The target was the head decoration protein of Negativicoccus succinicivorans.

Target sequence: MNLVNKNVGSAAWETLLAGNFPVKTRTITLKKPDKEILFGSAIGLATADKKGALVSKAASDGTEKVYGILLHDVAVADADVPAVVAVTGEFVQDHIIFADGTKADDVRLQAEDRNIYLRKLVNVDKGEK

Starting nanobody, numbered sequentially along the chain: QVQLQQSGGGLVQAGGSLRLSCAASGRTSSIHAVGWFRQAPGKEREFVGGILWLIGLTTYADSVRGRFTISRDDAKATVYLQMNSLKPEDTAVYYCATDEDGEEYDQEMNPDIWGQGTQVTVSS

Folding the sequences together gives this model.
């Protein structure tokens, strides 16, 4: 079963998805968000404590790698909070948010090892069969 | 640990509606998803639909899509199954279920915590 079902609430999440690869989900602990983290953010897990943060290629604590894609907005909080991420799926890369100048190409191969596929817009599919 | 207590159910004519409740207690912070399942006499238990606990995202088996709706009341830690346009084929014991460390909320769920079951009977 996929997360291609509608009615995610505050976000048009079906526009996040670029294909039919099954989406699996997980609830994680997100490090205290000192600013809003938006739906579609790429989330990595720190190796030491398994807490999530926005993916940055400049990091070296494990959060330089994509673990999942955030499925809802997360407001600023004073403590760590639970968050739901997609841990597999096909996503429109232009809708995925990273930190510190990080781009889809910086994480594409690593994300694919986890069955997270970052796709370019499909409206240029003249070569499809 | 989590415990699930069901309520609702009963007898209804075809075309009618019922709402089932599944109240969670205990360590509800460990819940990722709650699934609804049903088992008719002489048949295997089957997935009906599921809901992600934190964000309310739902999925449904094809046989009930468009007729059944799953929702959650955060304040009561309760999940509901609203069943509309009921058919005699919907007659079954309905169960809510979860698993504390599970990652699935669709038909691939393998729950280890189950509610007690609620009979739904749809007469023609």
């Amino acid at each position: 079963m996929n997360l291609v079902n509608k009615n995610v609430g505050s976000a048009a999440w079906e526009t996040l998805l670029a294909g039919n690869f099954p989406v699996k989900t997980r609830t994680i602990t997100l490090k205290k968000p000192d600013k809003e983290i938006l739906f579609g953010s790429a989330i990595g897990l720190a190796t030491a404590d398994k807490k999530g943060a926005l993916v940055s290629k400049a990091a070296s604590d494990g959060t330089e790698k994509v673990y999942g894609i955030l499925l809802h907005d997360v407001a600023v909080a004073d403590a760590d909070v639970p968050a739901v991420v997609a841990v597999t799926g096909e996503f429109v890369q232009d809708h995925i948010i990273f930190a510190d100048g990080t781009k889809a190409d910086d994480v594409r191969l690593q994300a694919e090892d986890r069955n997270i596929y970052l796709r370019k817009l499909v409206n240029v599919d003249k070569g499809e069969k | 640990q989590v415990q699930l207590q069901q309520s609702g159910g009963g007898l209804v004519q075809a075309g009618g509606s019922l709402r089932l409740s599944c109240a969670a207690s205990g360590r509800t912070s460990s819940i990722h998803a709650v699934g609804w399942f049903r088992q008719a006499p002489g048949k295997e238990r089957e997935f009906v639909g599921g809901i992600l606990w934190l964000i309310g995202l739902t999925t449904y088996a094809d046989s009930v899509r468009g007729r059944f709706t799953i929702s959650r009341d955060d304040a009561k830690a309760t999940v509901y199954l609203q069943m509309n346009s009921l058919k005699p084929e919907d007659t079954a014991v309905y169960y809510c279920a979860t698993d504390e460390d599970g990652e699935e909320y669709d038909q691939e769920m393998n729950p280890d915590i189950w509610g007690q079951g609620t009979q739904v009977t749809v007469s023609s």

All structures and binding changes described here were predicted by computer, and none was measured in the laboratory.

The first step was Glu103→Tyr in the nanobody's CDR3, and the predicted verdict was better binding. Glu103 had formed a salt bridge with target Arg26, whereas the tyrosine made no lasting contact. However, the binder shifted, and its CDR1 residue His32 gained a hydrogen bond to the backbone of target Thr25, which may have outweighed the lost ion pair. This variant became the parent, the best design so far, against which the next step was judged.

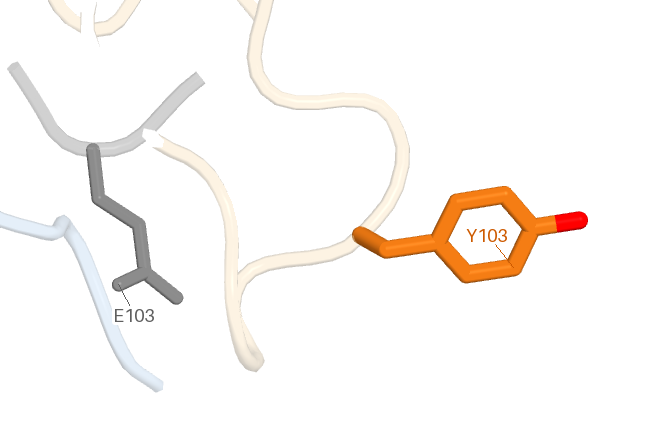
Glu103→Tyr, with the old binder laid onto the new pose, the old side chain gray and the new one orange; target residues, blue in these close-ups, are too distant to appear. Only one of the repeated predictions is pictured each time, with dashes for its possible hydrogen bonds; the description keeps to bonds found in a majority of the models.

Predicted affinity increased over the parent's following Leu57→Trp/Glu104→Asp/Tyr105→Ile. In CDR2, Leu57 had rested against target Trp13, and the larger indole also reached target Leu71. In CDR3, Glu104 had no stable partner in the parent, but the shorter aspartate hydrogen-bonded to both the side chain and backbone of target Thr25. Neither residue at 105 made steady contact. The pose moved again, and binder Asp106 gained a salt bridge to target Lys24. All three mutations were kept, although their contributions could not be separated.

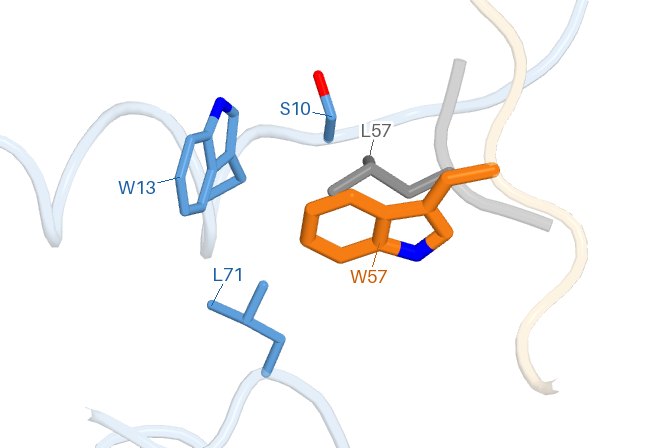
Leu57→Trp beside target Ser10, Trp13 and Leu71.

Leu52→Phe/Leu54→Thr, both in CDR2, was expected to weaken the complex greatly. Leu52 had only grazed target Thr25 and Val84, while Leu54 had covered target Pro82, Ala83 and Val84. The variant could not be placed reliably, so its contacts were unknown. A small polar threonine may have suited that nonpolar strand poorly, or the phenyl ring may have lacked room. The parent was retained.

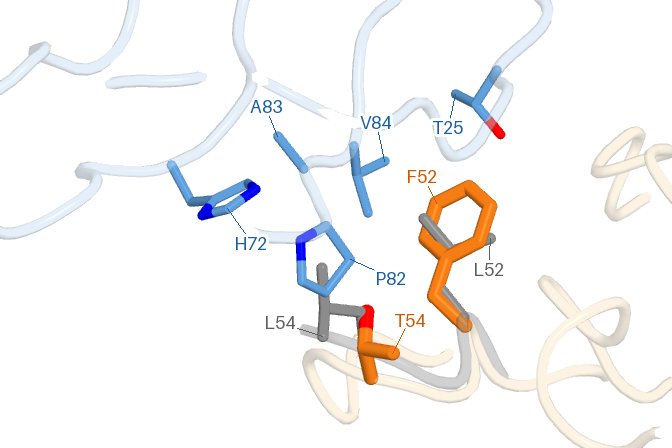
Leu52→Phe/Leu54→Thr laid onto the earlier pose, near target Thr25, Pro82, Ala83 and Val84.

With Leu54→Phe/Tyr103→His, computed binding came out stronger than for the parent. Phe54 kept the contact with target Pro82 and exchanged target Ala83 and Val84 for Thr27. Tyr103 had by now settled against target Arg26, and histidine, whose ring nitrogen can accept a hydrogen bond, made one with that arginine. This bond was a plausible source of the gain, and both mutations were carried forward.

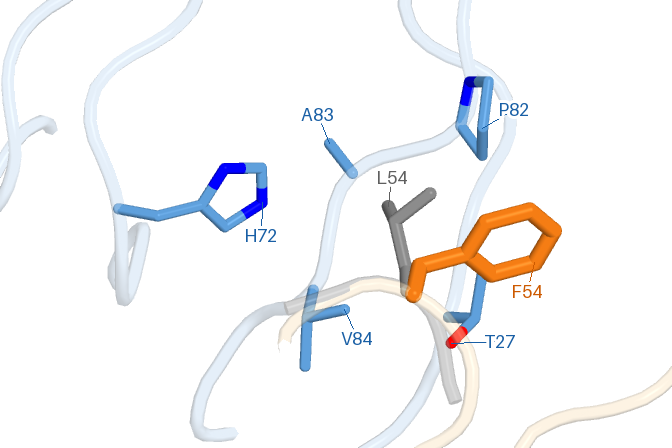
Leu54→Phe among target Thr27, Pro82, Ala83 and Val84.

Modelled binding with Leu52→Phe/Asp104→Tyr/Ile105→Val worsened sharply, and the variant was dropped. No dependable pose emerged. Leu52 had made only slight contact and Ile105 none that persisted, but Asp104 had been hydrogen-bonded to target Thr25, an arrangement that a bulky tyrosine probably could not reproduce. Phe52, present in an earlier loss, was also suspect.

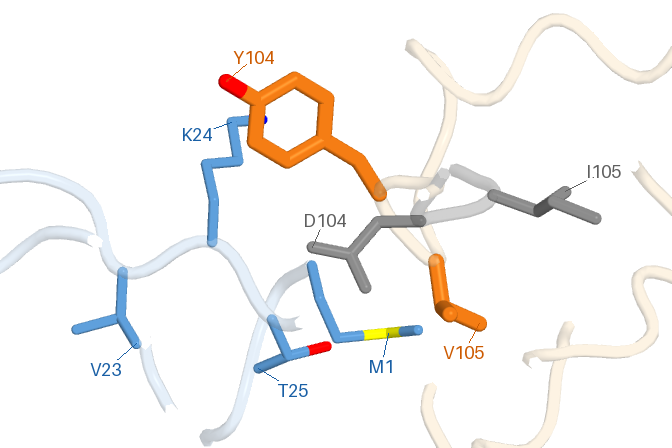
Asp104→Tyr/Ile105→Val laid onto the earlier pose, near target Val23, Lys24 and Thr25.

For Phe54→Asn/Asp104→Leu, the prediction was much worse binding, again without a trustworthy pose. Asparagine put a polar amide where a ring had lain against target Thr27 and Pro82, while leucine removed the carboxylate that had bonded to target Thr25. Either mismatch could have explained the loss, and neither mutation was kept.

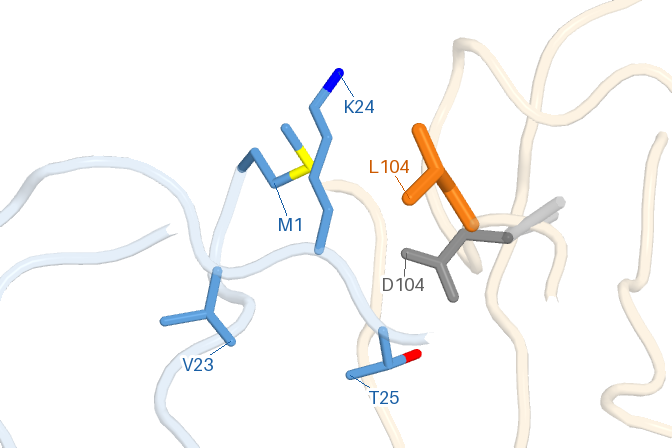
Asp104→Leu near target Val23, Lys24 and Thr25.

Relative to the parent, predicted affinity fell steeply following Phe54→Pro/Ile105→Trp. The binding mode became uncertain. Proline restricts the backbone and offers little reach toward target Thr27 and Pro82, while tryptophan added bulk at a position with no steady contact. Either might have disturbed its loop, and the parent stood.

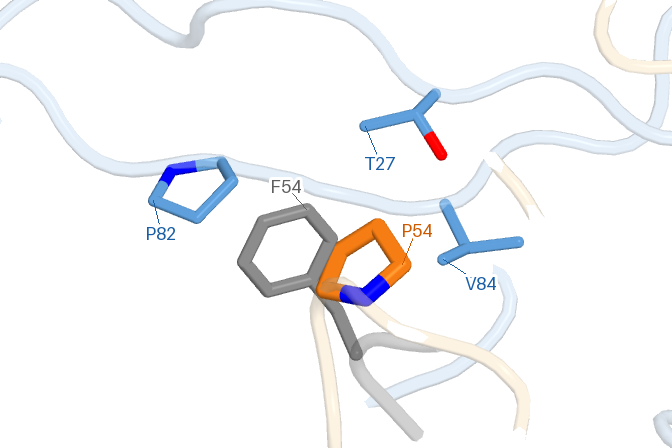
Phe54→Pro beside target Thr27, Pro82 and Val84.

Phe54→Leu/Met109→Thr was expected to strengthen the complex. The restored leucine gave up target Thr27 and again spanned Pro82, Ala83 and Val84. CDR3 position 109 had no stable target contact before or after, so any effect there was presumably indirect. The result hinted that the earlier gain had owed more to His103 than to Phe54, although neither was tested alone. This variant became the parent.

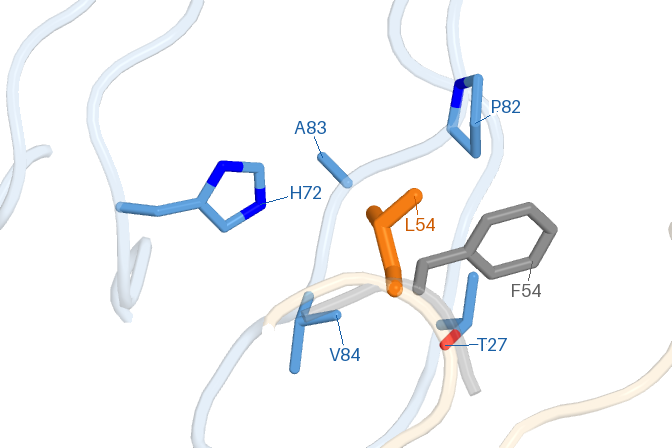
Phe54→Leu among target Thr27, Pro82, Ala83 and Val84.

With Trp57→Met/Glu108→Trp, modelled binding came out far weaker than for the parent. Trp57 had spread across target Lys6, Val8, Trp13 and Leu71, but the slender methionine touched only Trp13, suggesting that this patch needed a broad side chain. Neither residue at CDR3 position 108 engaged the target steadily, and binder His103 lost its hydrogen bond to target Arg26. The pair was discarded.

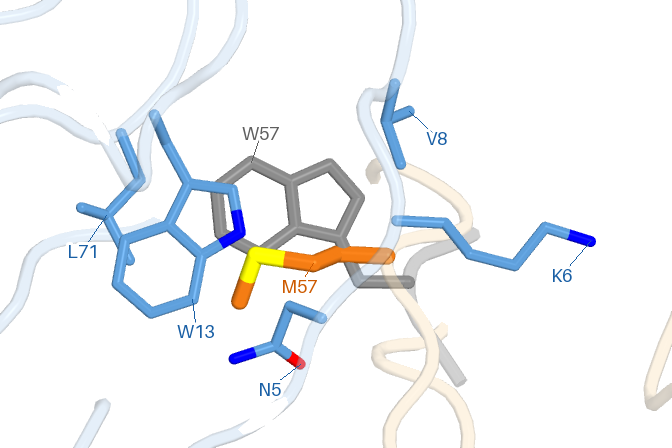
Trp57→Met near target Lys6, Val8, Trp13 and Leu71.

Predicted binding with Ala33→Ser/Asp101→Leu/Gly102→Ala deteriorated greatly. In CDR1, serine lost the faint contact of Ala33 with target Leu3. In CDR3, position 102 still brushed target Arg26, but the hydrogen bonds from the Asp101 backbone and from His103 to that arginine disappeared as the pose shifted. Since leucine has the same backbone groups as aspartate, a change in loop shape or placement seemed likely. The parent was unchanged.

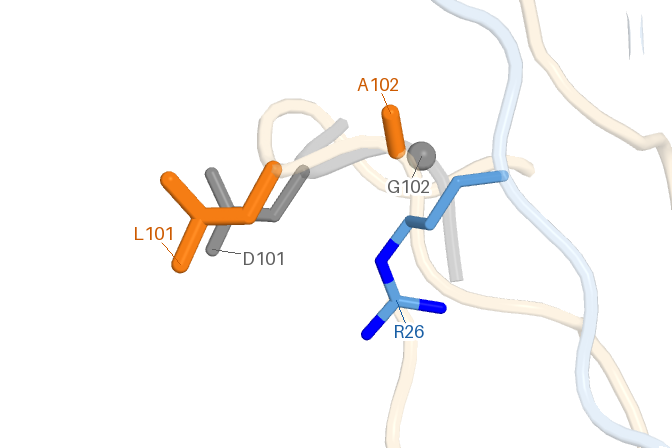
Asp101→Leu/Gly102→Ala beside target Arg26.

Gly50→Leu/Ile55→Val/His103→Phe was predicted to be much worse and was set aside. In CDR2, Leu50 lost the glycine's marginal contact with target Leu3, while Val55, like isoleucine, lay against target His72 and Val84. Phe103 touched target Arg26 but could not hydrogen-bond to it. That was the clearest change in contacts, although added bulk at 50 or reduced bulk at 55 might also have mattered.

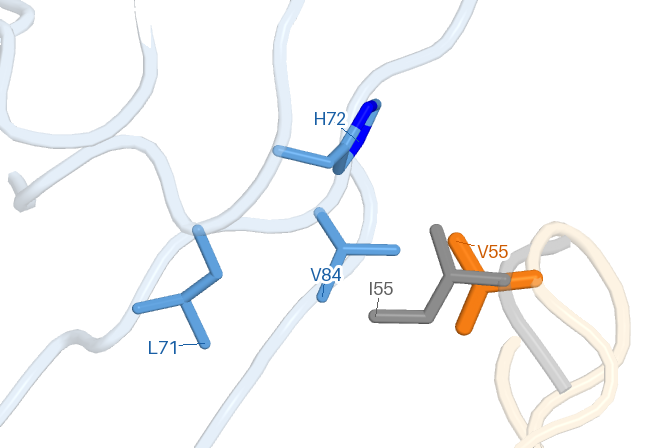
Ile55→Val near target Leu71, His72 and Val84.

Computed affinity dropped far below the parent's following Ile55→Gln/Asp101→Phe, and no reliable complex was obtained. Glutamine brought a polar group to the site where Ile55 had met target His72 and Val84. Phenylalanine may have displaced the stretch of backbone that bonded to target Arg26. Both mutations were rejected.

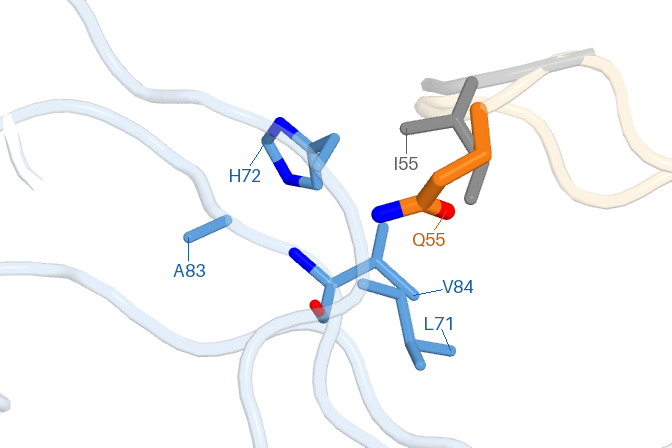
Ile55→Gln laid onto the earlier pose, near target Leu71, His72 and Val84.

Leu54→Tyr/Thr58→Tyr was expected to weaken the complex. Tyr54, like phenylalanine before it, contacted target Thr27 and Pro82 instead of the run from Pro82 to Val84. In CDR2, Thr58 had skimmed target Leu3 and Asn5, whereas Tyr58 leaned on target Lys6 and made a backbone-to-backbone hydrogen bond with target Val4. However, binder Asp104 and Asp106 both lost hold of target Lys24. The new contacts apparently did not compensate, and the parent remained.

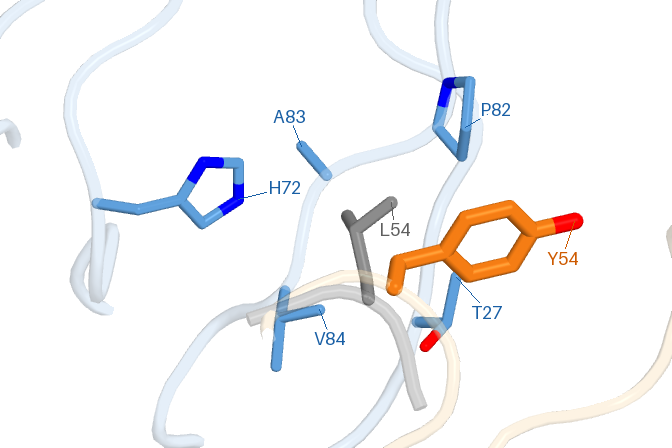
Leu54→Tyr among target Thr27, Pro82, Ala83 and Val84.

With Leu52→Thr/Leu54→Phe, predicted binding came out much weaker than for the parent, which was kept. Leu52 had by now packed against target Leu3, and Leu54 against target Pro82 through Val84. In the shifted pose neither replacement made steady contact, and binder Asp104 left target Lys24. Because Phe54 had been tolerated earlier, suspicion fell mainly on the smaller, more polar Thr52.

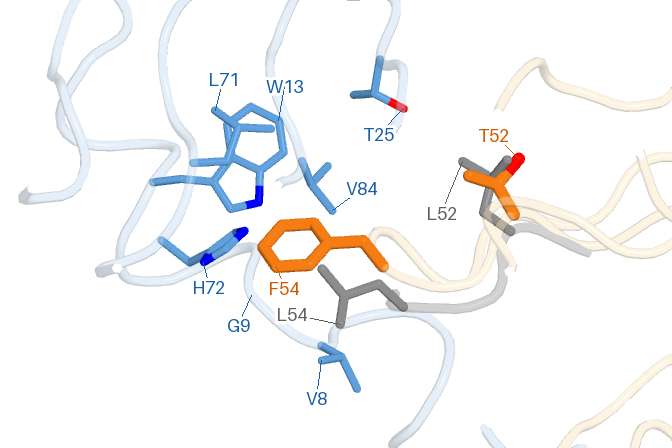
Leu52→Thr/Leu54→Phe, with the old binder laid onto the new pose, near target Thr25, His72 and Val84.

Modelled binding with Ile55→Leu worsened, and isoleucine was retained. Both isomers contacted target His72 and Val84, so the local contacts did not explain the difference. Binder Asp104 did lose its contact with target Lys24, suggesting that side-chain branching at 55 influenced how the whole nanobody sat.

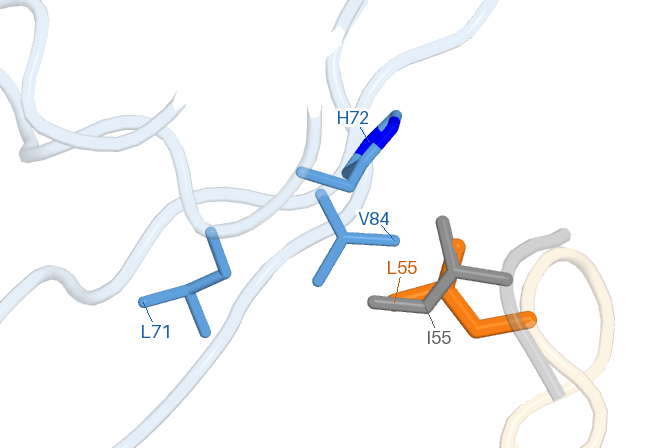
Ile55→Leu near target Leu71, His72 and Val84.

The best design was therefore the one produced by the Phe54→Leu/Met109→Thr step. It differed from the start by Leu57→Trp/Glu103→His/Glu104→Asp/Tyr105→Ile/Met109→Thr and was predicted to bind far better, with a confidently modelled interface.

Final sequence: QVQLQQSGGGLVQAGGSLRLSCAASGRTSSIHAVGWFRQAPGKEREFVGGILWLIGWTTYADSVRGRFTISRDDAKATVYLQMNSLKPEDTAVYYCATDEDGHDIDQETNPDIWGQGTQVTVSS

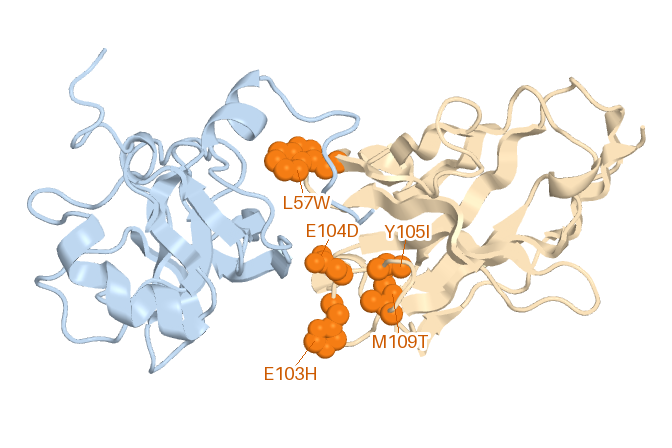
The final complex, with the target pale blue, the binder pale orange and the side chains that differ from the start shown as orange spheres.

Overall, the predictions favored a binder with nonpolar side chains in CDR2: Leu52 against target Leu3, Leu54 across target Pro82 to Val84, Ile55 against target His72 and Val84, and a broad Trp57 over target Lys6, Val8, Trp13 and Leu71. Nearby, binder Thr59 and Tyr60 rested on target Leu3 and Asn7. Along target Lys24 to Thr27, they favored polar partners: His32 bonding to both threonines, His103 and the Asp101 backbone to Arg26, a short acidic Asp104 to Thr25, and Asp106 pairing with Lys24.

Although most mutations were tested in combination, the predictions argued against polar residues at binder positions 52, 54 and 55, phenylalanine at 52, proline at 54, a slimmer side chain at 57, and large hydrophobic replacements for Asp101 or Asp104. Even leucine in place of Ile55 was disfavored, and new contacts in CDR2 were best not gained at the expense of those with target Lys24.